Engineer: The target is a Sel1 repeat family protein from Hyphomonas.

Target sequence: MMNGVGLFQEAITLVASDRGGNALLRGADMMRRAADAGHIAAANNYGAMLHAGRVVRQDLVAARAYYHQAASAGHPTGLFNLGFMCFHGLGGAADHRRARFLFLRAAQQDETDAITYLGLMLMSGQGGEADPAAARNWWSRGAALGNSRCAFNLGIAHAGGHGSPQDLVKAWRWFRQSERLGNTQAAKELRRLELAMSAEEQDRAFRRAG

Starting minibinder: MRKFKRNNSKDYSAIKKKKKELGELEDEIKKLAKKGDKESIKKAKKLLKKLYFKKIIFLATGGIYFFFD

The two are predicted to dock like this:
Amino acid sequence: MMNGVGLFQEAITLVASDRGGNALLRGADMMRRAADAGHIAAANNYGAMLHAGRVVRQDLVAARAYYHQAASAGHPTGLFNLGFMCFHGLGGAADHRRARFLFLRAAQQDETDAITYLGLMLMSGQGGEADPAAARNWWSRGAALGNSRCAFNLGIAHAGGHGSPQDLVKAWRWFRQSERLGNTQAAKELRRLELAMSAEEQDRAFRRAG
Amino acid sequence: MRKFKRNNSKDYSAIKKKKKELGELEDEIKKLAKKGDKESIKKAKKLLKKLYFKKIIFLATGGIYFFFD
Repeated sequence: MMNGVGLFQEAITLVASDRGGNALLRGADMMRRAADAGHIAAANNYGAMLHAGRVVRQDLVAARAYYHQAASAGHPTGLFNLGFMCFHGLGGAADHRRARFLFLRAAQQDETDAITYLGLMLMSGQGGEADPAAARNWWSRGAALGNSRCAFNLGIAHAGGHGSPQDLVKAWRWFRQSERLGNTQAAKELRRLELAMSAEEQDRAFRRAG
Repeated sequence: MRKFKRNNSKDYSAIKKKKKELGELEDEIKKLAKKGDKESIKKAKKLLKKLYFKKIIFLATGGIYFFFD
């Protein structure tokens, strides 16, 4: 009988092999067994399988329970996934206060999707008081870690003047960084800003962007 | 390793309506910016503030998956 670590490693091997349905089904079953034996990463991974419903039949209630298992152990992706379930009301009631707390814990471990969501909640005041300055600080950290959505949201924040005066030069630079990080949607925002920016603003943006 | 991809929204009609409203504002801003006179540009910058406020609220209310997908 394999222990949880052995079951987890075999499950990863089977899923990664991409040899078709039987291997995927056996890998999913071994992942579930590893999760049930207490393996934290397996709990997160099996929760994700239930959430997506591609290898196993979708079960959002069960997915939320497995994510809770991983989150309880402090697993950063598990914290994010449970937070996501709470934010959107998946597999249970929506709970924005809990989602914000879970995203904060995941963000403190540099989980950049959690940083993205936490910043949105801080900007809008979901699950607690609004704090646009904290949102920009978190998104700056996420952008530095390579998350293109954090950079994109900083562009939005500066272009809209959210918690600071409107600054189209800063907005342009953040959208440019989002594009460099792979977000092709930033190109539309760059063109929109350029149409409204003065020649002086464009010079400042282009000179420092290089 | 496992990040949940976009989940199907319970209210696609409301999301679609919000995306249309954003698009209309974007078009108005473009018209004003292309006119290019001082008053049109000033108005375009004001509408940019409105646009980006609406975009952040849209993303915060679950639109993040529909906006980027």

Analyst: All structures and binding outcomes here are computed, with none confirmed by measurement.

Engineer: The first candidate changes binder lysine 55 to arginine, isoleucine 57 to leucine and leucine 59 to lysine. On the target, Lys55 pairs with Glu189, Ile57 grazes Ser124 and Leu59 meets Leu120. Is association disrupted?

Analyst: Yes, severely, in the prediction. Arg55 keeps the salt bridge, but Lys59 brings charge against the target's greasy Leu120, which may be costly.

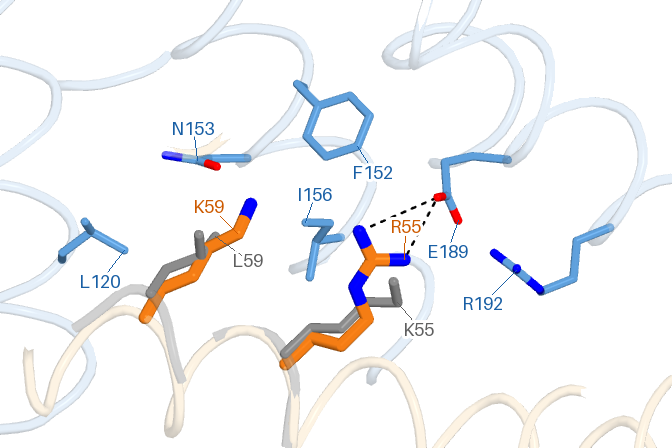
Lysine 55 to arginine and leucine 59 to lysine near target Glu189 and Leu120, with old side chains gray, new ones orange and target residues blue. The close-ups each come from a single predicted structure, whose polar contacts are dashed; only those that persist from model to model count as bonds in the text.

Engineer: Would glutamate 26 to leucine, leucine 51 to aspartate and lysine 55 to isoleucine be preferred? Glu26 and Leu51 contact target Arg192, beside Lys55's partner Glu189.

Analyst: No, the starting design is predicted to bind far better. No reliable pose emerges, perhaps because both salt bridges to this patch are removed.

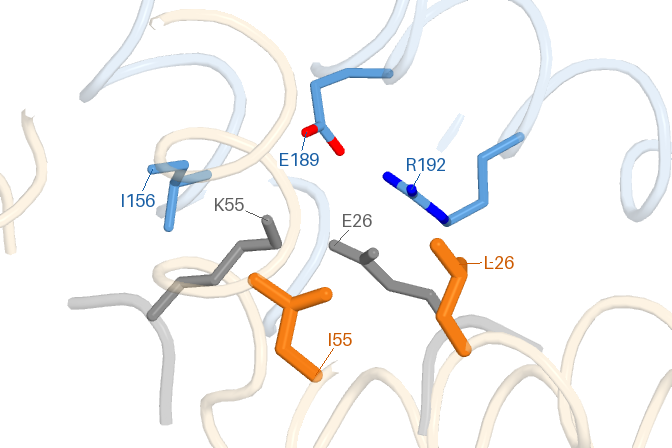
Glutamate 26 to leucine and lysine 55 to isoleucine, overlaid on the earlier pose by target Glu189 and Arg192.

Engineer: Weaker or stronger: phenylalanine 4 to glutamine, lysine 45 to tyrosine and phenylalanine 53 to glutamate? They currently meet target His51, Glu201 and, faintly, His162, respectively.

Analyst: Weaker, as modelled. The pose shifts, Gln4 holds nothing steadily, and Tyr45 replaces a salt bridge with a probably poorer hydrogen bond.

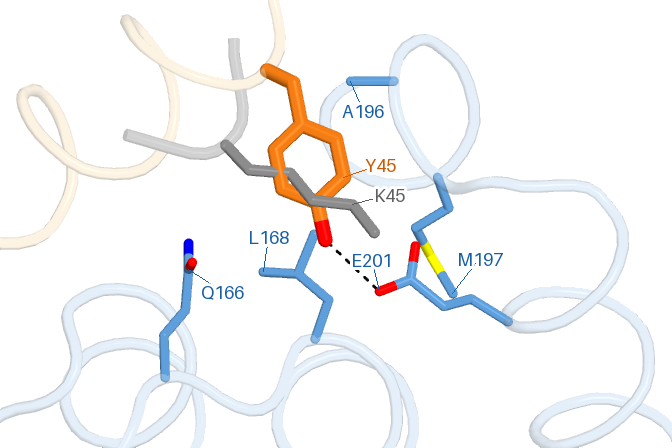
Lysine 45 to tyrosine near target Leu168 and Glu201.

Engineer: What's the verdict on lysine 3 to valine, phenylalanine 53 to tryptophan and tyrosine 65 to glutamate? Lys3 pairs with target Glu111 and Asp113, Phe53 skims His162, and Tyr65 rests on Phe84.

Analyst: Favorable: stronger predicted binding, making this the incumbent. Val3 nestles against target Ala48, His51 and Ala52, Trp53 covers His162, and Glu65 hydrogen-bonds to His88 and Tyr117. Any of these could help.

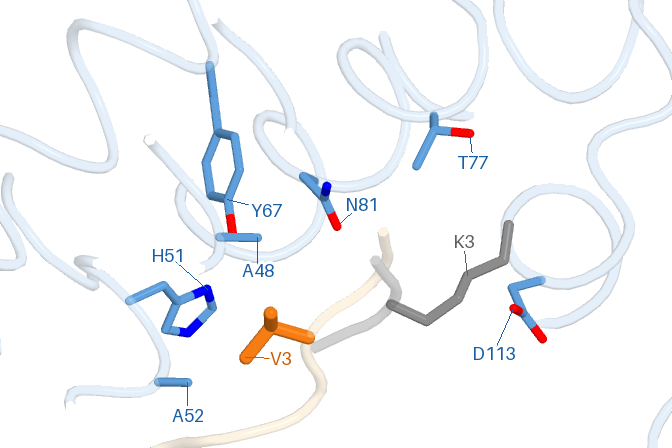
Lysine 3 to valine near target Ala48, His51 and Ala52.

Engineer: Do arginine 2 to lysine, leucine 59 to glutamine and isoleucine 64 to proline disrupt association? Arg2 now pairs with target Glu111 and Asp113; the other two touch Leu120.

Analyst: No, predicted association improves, and all three carry forward. Lys2 keeps both salt bridges and Pro64 adds target Thr116. Gln59 retains Leu120 while hydrogen-bonding to Asn153, plausibly suiting a partly polar site.

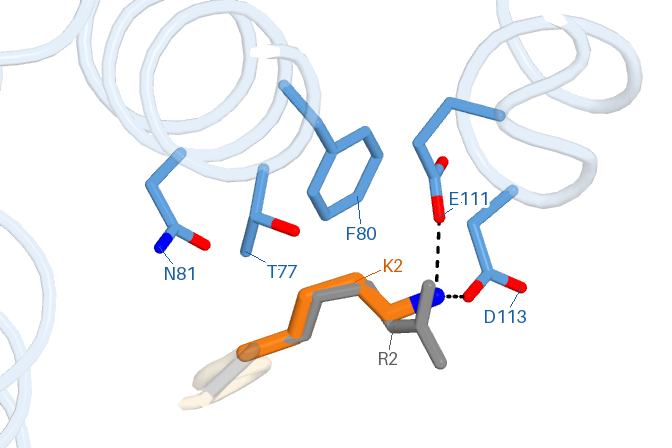
Arginine 2 to lysine near target Glu111 and Asp113.

Engineer: Would lysine 49 to asparagine, tyrosine 52 to aspartate and phenylalanine 67 to methionine beat the incumbent? Lys49 touches target Gln166 and Phe67 touches Phe152. Tyr52 sits among Ile156, Ala159, Phe175 and Leu193, hydrogen-bonding to Glu189.

Analyst: No, the incumbent is predicted to bind much better. The binder docks differently, probably because a small charged aspartate cannot fill that hydrophobic pocket.

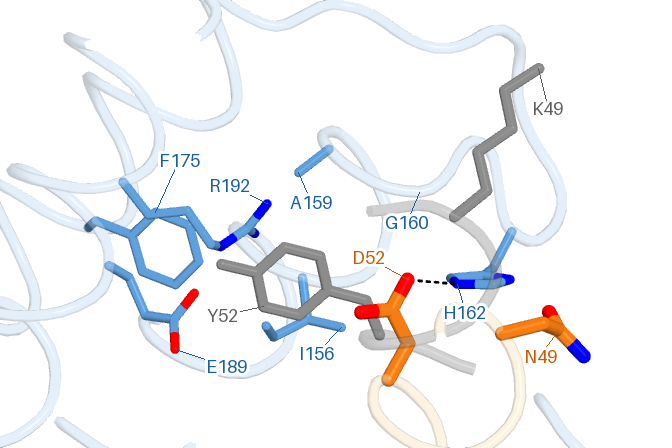
Tyrosine 52 to aspartate and lysine 49 to asparagine near target Ile156, His162 and Phe175.

Engineer: Weaker or stronger: arginine 6 to tyrosine, glutamate 26 to lysine and alanine 60 to leucine? Their target partners are His88, Arg192 and, through Ala60's backbone, Gln126.

Analyst: Predicted weaker. Leu60 reaches target Phe87 and Leu120, but the hydrogen bonds to His88 and Gln126 go, and Lys26 likely repels Arg192.

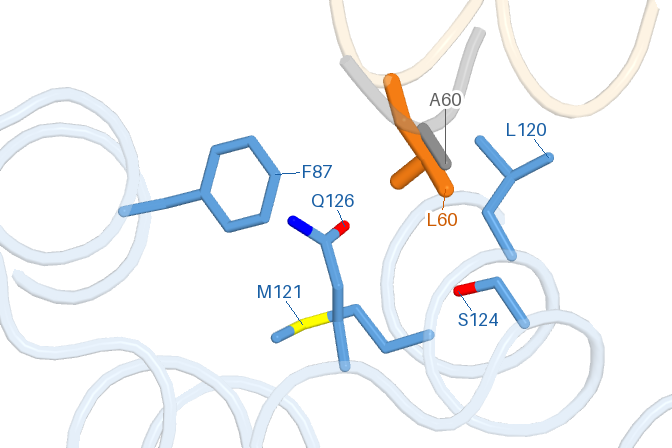
Alanine 60 to leucine near target Phe87, Leu120 and Gln126.

Engineer: Your verdict on phenylalanine 4 to tyrosine, lysine 5 to phenylalanine and phenylalanine 67 to isoleucine? Phe4 now lies against target Phe80 and Phe84, Lys5 holds His51 and Ala52, and Phe67 meets Phe152.

Analyst: Unfavorable: weaker computed binding. Tyr4 gains a hydrogen bond to target Asp113, but Phe5 releases Ala52, and Ile67 may cover Phe152 less well than a ring.

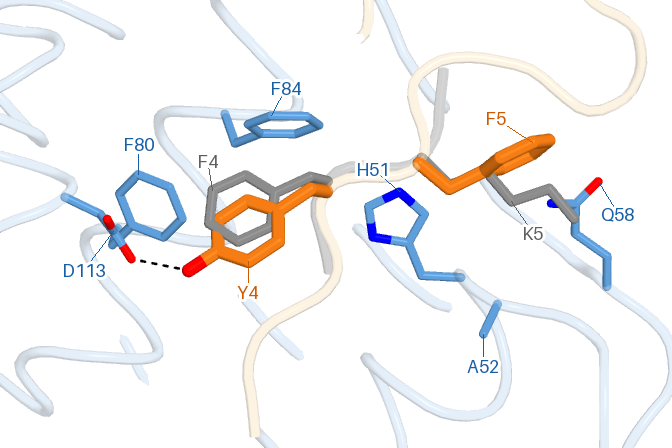
Lysine 5 to phenylalanine and phenylalanine 4 to tyrosine near target His51, Ala52 and Asp113.

Engineer: Is association disrupted by valine 3 to asparagine, lysine 5 to serine and tryptophan 53 to threonine? The first two touch target Ala52; Trp53 spans Met123 and His162.

Analyst: Yes, the model says so. Asn3 and Thr53 form hydrogen bonds, but these apparently cannot repay lost packing, including Trp53's on target Met123.

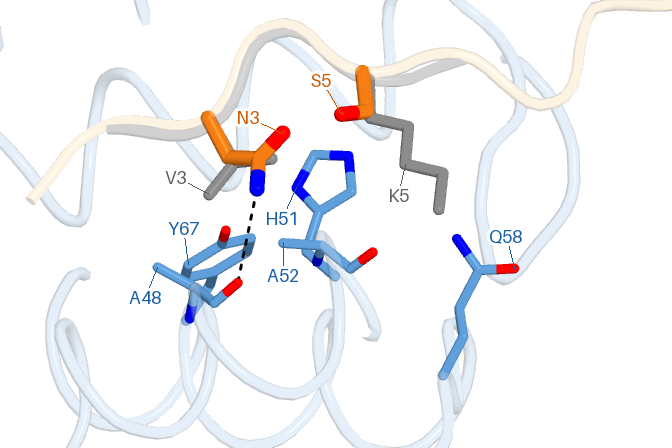
Valine 3 to asparagine and lysine 5 to serine near target Ala48, His51 and Ala52.

Engineer: Would tyrosine 52 to methionine, isoleucine 56 to valine and isoleucine 57 to valine be preferred? Tyr52 fills its pocket, Ile56 touches target Met123 and Ile156, and Ile57 brushes Ser124.

Analyst: No, predicted binding is far worse. Met52 misses target Phe175, Leu193 and Glu189, and Val56 loses Ile156. Hydrophobicity without reach seems insufficient.

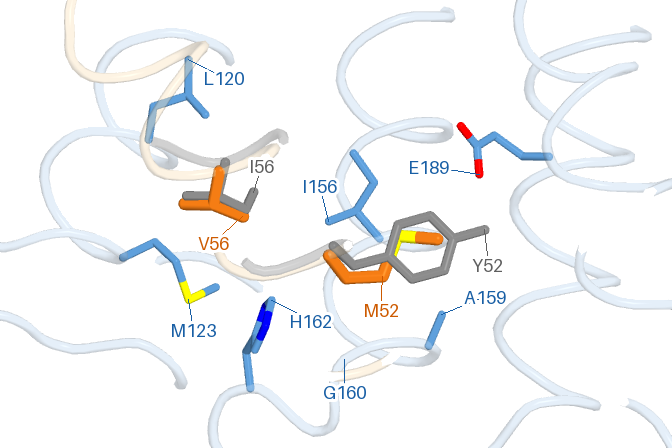
Tyrosine 52 to methionine and isoleucine 56 to valine near target Met123, Ile156 and Glu189.

Engineer: Weaker or stronger: valine 3 to phenylalanine, arginine 6 to asparagine and phenylalanine 68 to isoleucine? Val3 touches target Ala48, Arg6 touches Phe84 and His88, and Phe68 touches Arg149 and Phe152.

Analyst: Weaker, by prediction. Phe3 loses target Ala48, Asn6 loses Phe84, and Ile68 finds no steady partner, suggesting that the ring there matters.

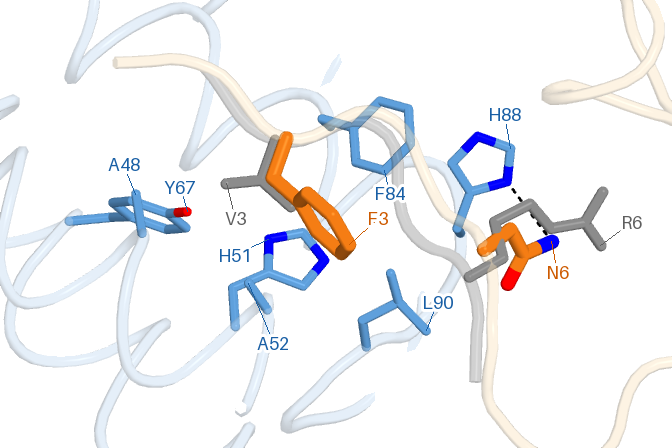
Valine 3 to phenylalanine and arginine 6 to asparagine near target Ala48, Phe84 and His88.

Engineer: What's the verdict on arginine 6 to tryptophan, proline 64 to tyrosine and phenylalanine 67 to serine? Their target contacts include His88, Leu120 and Phe152, respectively.

Analyst: Unfavorable, with weaker binding expected. Trp6 keeps target His88 and Tyr64 trades Leu120 for Arg149, but Ser67 abandons Phe152, a plausible cost.

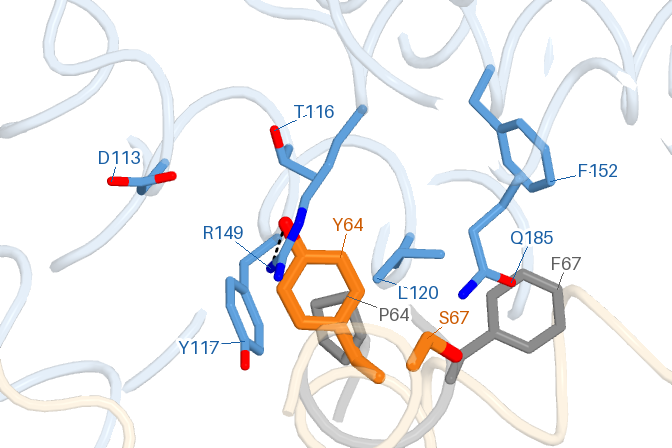
Proline 64 to tyrosine and phenylalanine 67 to serine near target Leu120, Arg149 and Phe152.

Engineer: Do tyrosine 52 to leucine, isoleucine 57 to alanine and glutamate 65 to aspartate disrupt association? Tyr52 and Glu65 hydrogen-bond to target Glu189 and Tyr117, respectively; Ile57 hardly engages.

Analyst: Yes, predicted association suffers badly, with no dependable pose. Losing the tyrosine is again a suspect, though it isn't isolated.

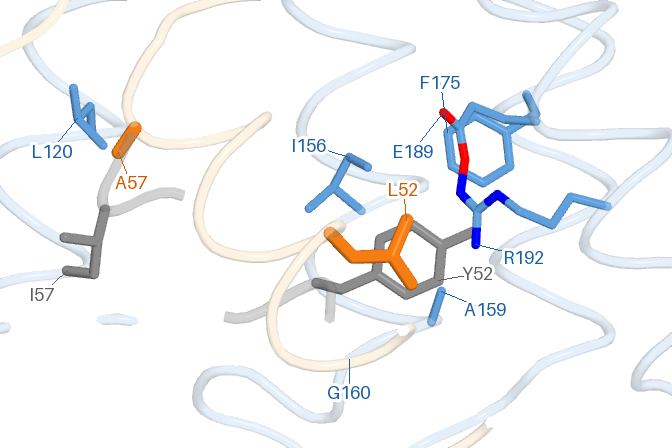
Tyrosine 52 to leucine and isoleucine 57 to alanine near target Leu120, Ile156 and Phe175.

Engineer: Would lysine 5 to tyrosine, serine 13 to glutamate and glycine 62 to tyrosine be preferred? Lys5 holds target His51 and Ala52, Ser13 has no steady partner, and Gly62 grazes His88.

Analyst: Yes, it is predicted to bind better and becomes the incumbent. Tyr5 lies against target His51 and Gln58, which may explain it, since Glu13 and Tyr62 add no firm contact.

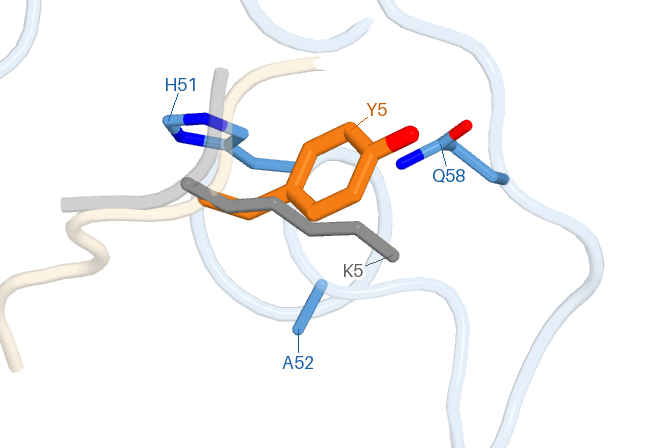
Lysine 5 to tyrosine near target His51, Ala52 and Gln58.

Engineer: Weaker or stronger: methionine 1 to asparagine, lysine 2 to asparagine and leucine 51 to glutamate? Met1 touches target Ala48, Lys2 pairs with Glu111 and Asp113, and Leu51 leans on Arg192.

Analyst: Modelled as weaker. Asn1 loses target Ala48, and Asn2 reduces salt bridges to hydrogen bonds. Glu51 pairs with Arg192, but seemingly at binder Glu26's expense, and sits near the target's like-charged Glu189.

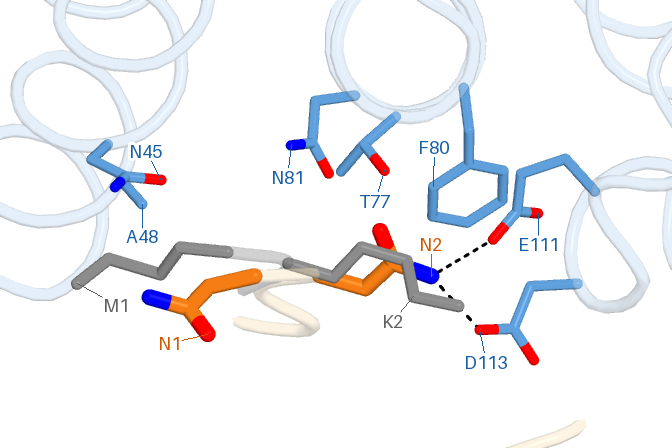
Lysine 2 to asparagine and methionine 1 to asparagine near target Ala48, Glu111 and Asp113.

Engineer: Your verdict on leucine 51 to phenylalanine, glutamine 59 to glutamate and glycine 63 to asparagine? Leu51 meets target Arg192, Gln59 holds Leu120 and Asn153, and Gly63 skims Tyr117.

Analyst: Very unfavorable: much weaker predicted binding. Phe51 stays on target Arg192 and Asn63 hydrogen-bonds to Tyr117. Glu59 leaves both partners for Arg149, so charge may again suit this position poorly.

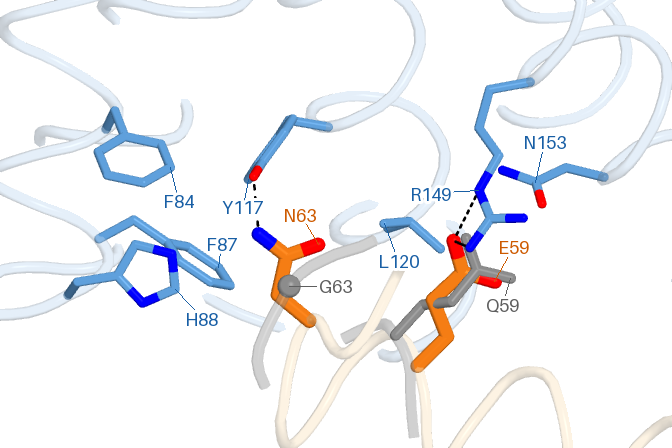
Glutamine 59 to glutamate and glycine 63 to asparagine near target Tyr117, Arg149 and Asn153.

Engineer: Is association disrupted by glutamate 26 to tryptophan, tyrosine 62 to leucine and glutamate 65 to tryptophan? Glu26 pairs with target Arg192, Tyr62 brushes His88, and Glu65 hydrogen-bonds to Tyr117.

Analyst: Yes, heavily, in the model. Both tryptophans find packing, but probably not enough to replace the salt bridge and hydrogen bond. Binder Leu48 also loses target Arg192 and Leu193.

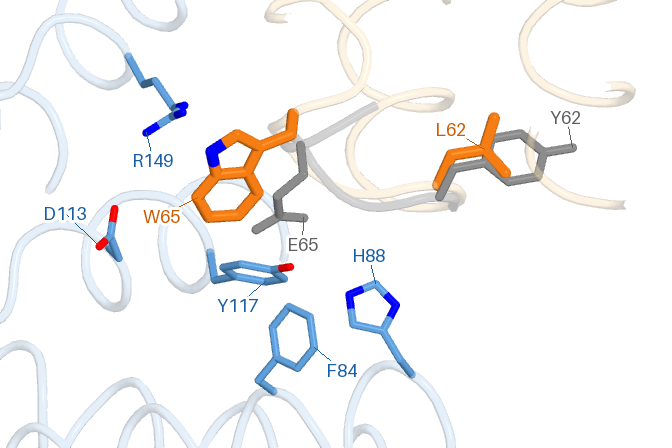
Glutamate 65 to tryptophan and tyrosine 62 to leucine near target His88, Tyr117 and Arg149.

Engineer: Which design comes out best?

Analyst: The incumbent carrying Tyr5, predicted to bind far better than the start, with a confidently modelled interface: MKVFYRNNSKDYEAIKKKKKELGELEDEIKKLAKKGDKESIKKAKKLLKKLYWKKIIFQATYGPEFFFD

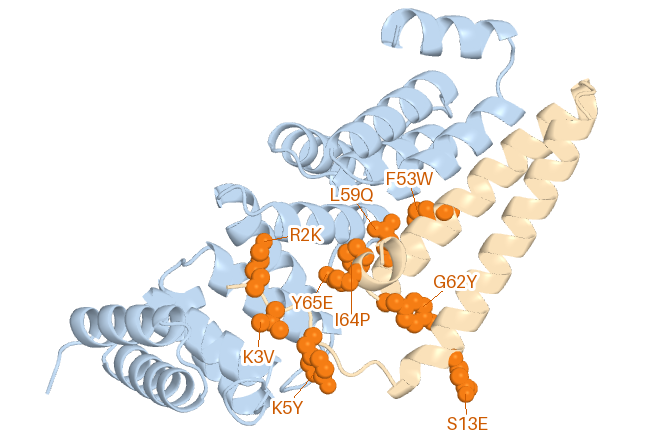
The final complex, with the target pale blue, the binder pale orange and side chains differing from the start as orange spheres.

Engineer: What does this target want from a binder?

Analyst: Changes came in groups, so individual roles are inferred. The predictions favor binder Tyr52 in the target's Ile156, Phe175 and Leu193 pocket, bonded to Glu189, with hydrophobic Leu48, Leu51 and Ile56 nearby. They favor complementary charges: binder Lys2 for target Glu111 and Asp113, Glu26 for Arg192, Lys45 for Glu201 and Lys55 for Glu189.

Packing appears best with a compact valine at binder position 3, proline at 64 and aromatic rings at 4, 5, 53, 67 and 68. Neutral Gln59 suits target Leu120 and Asn153, while Glu65 suits Tyr117. The predictions discourage shrinking Tyr52, putting charge at 59, stripping away those rings, or trading salt bridges for bulk.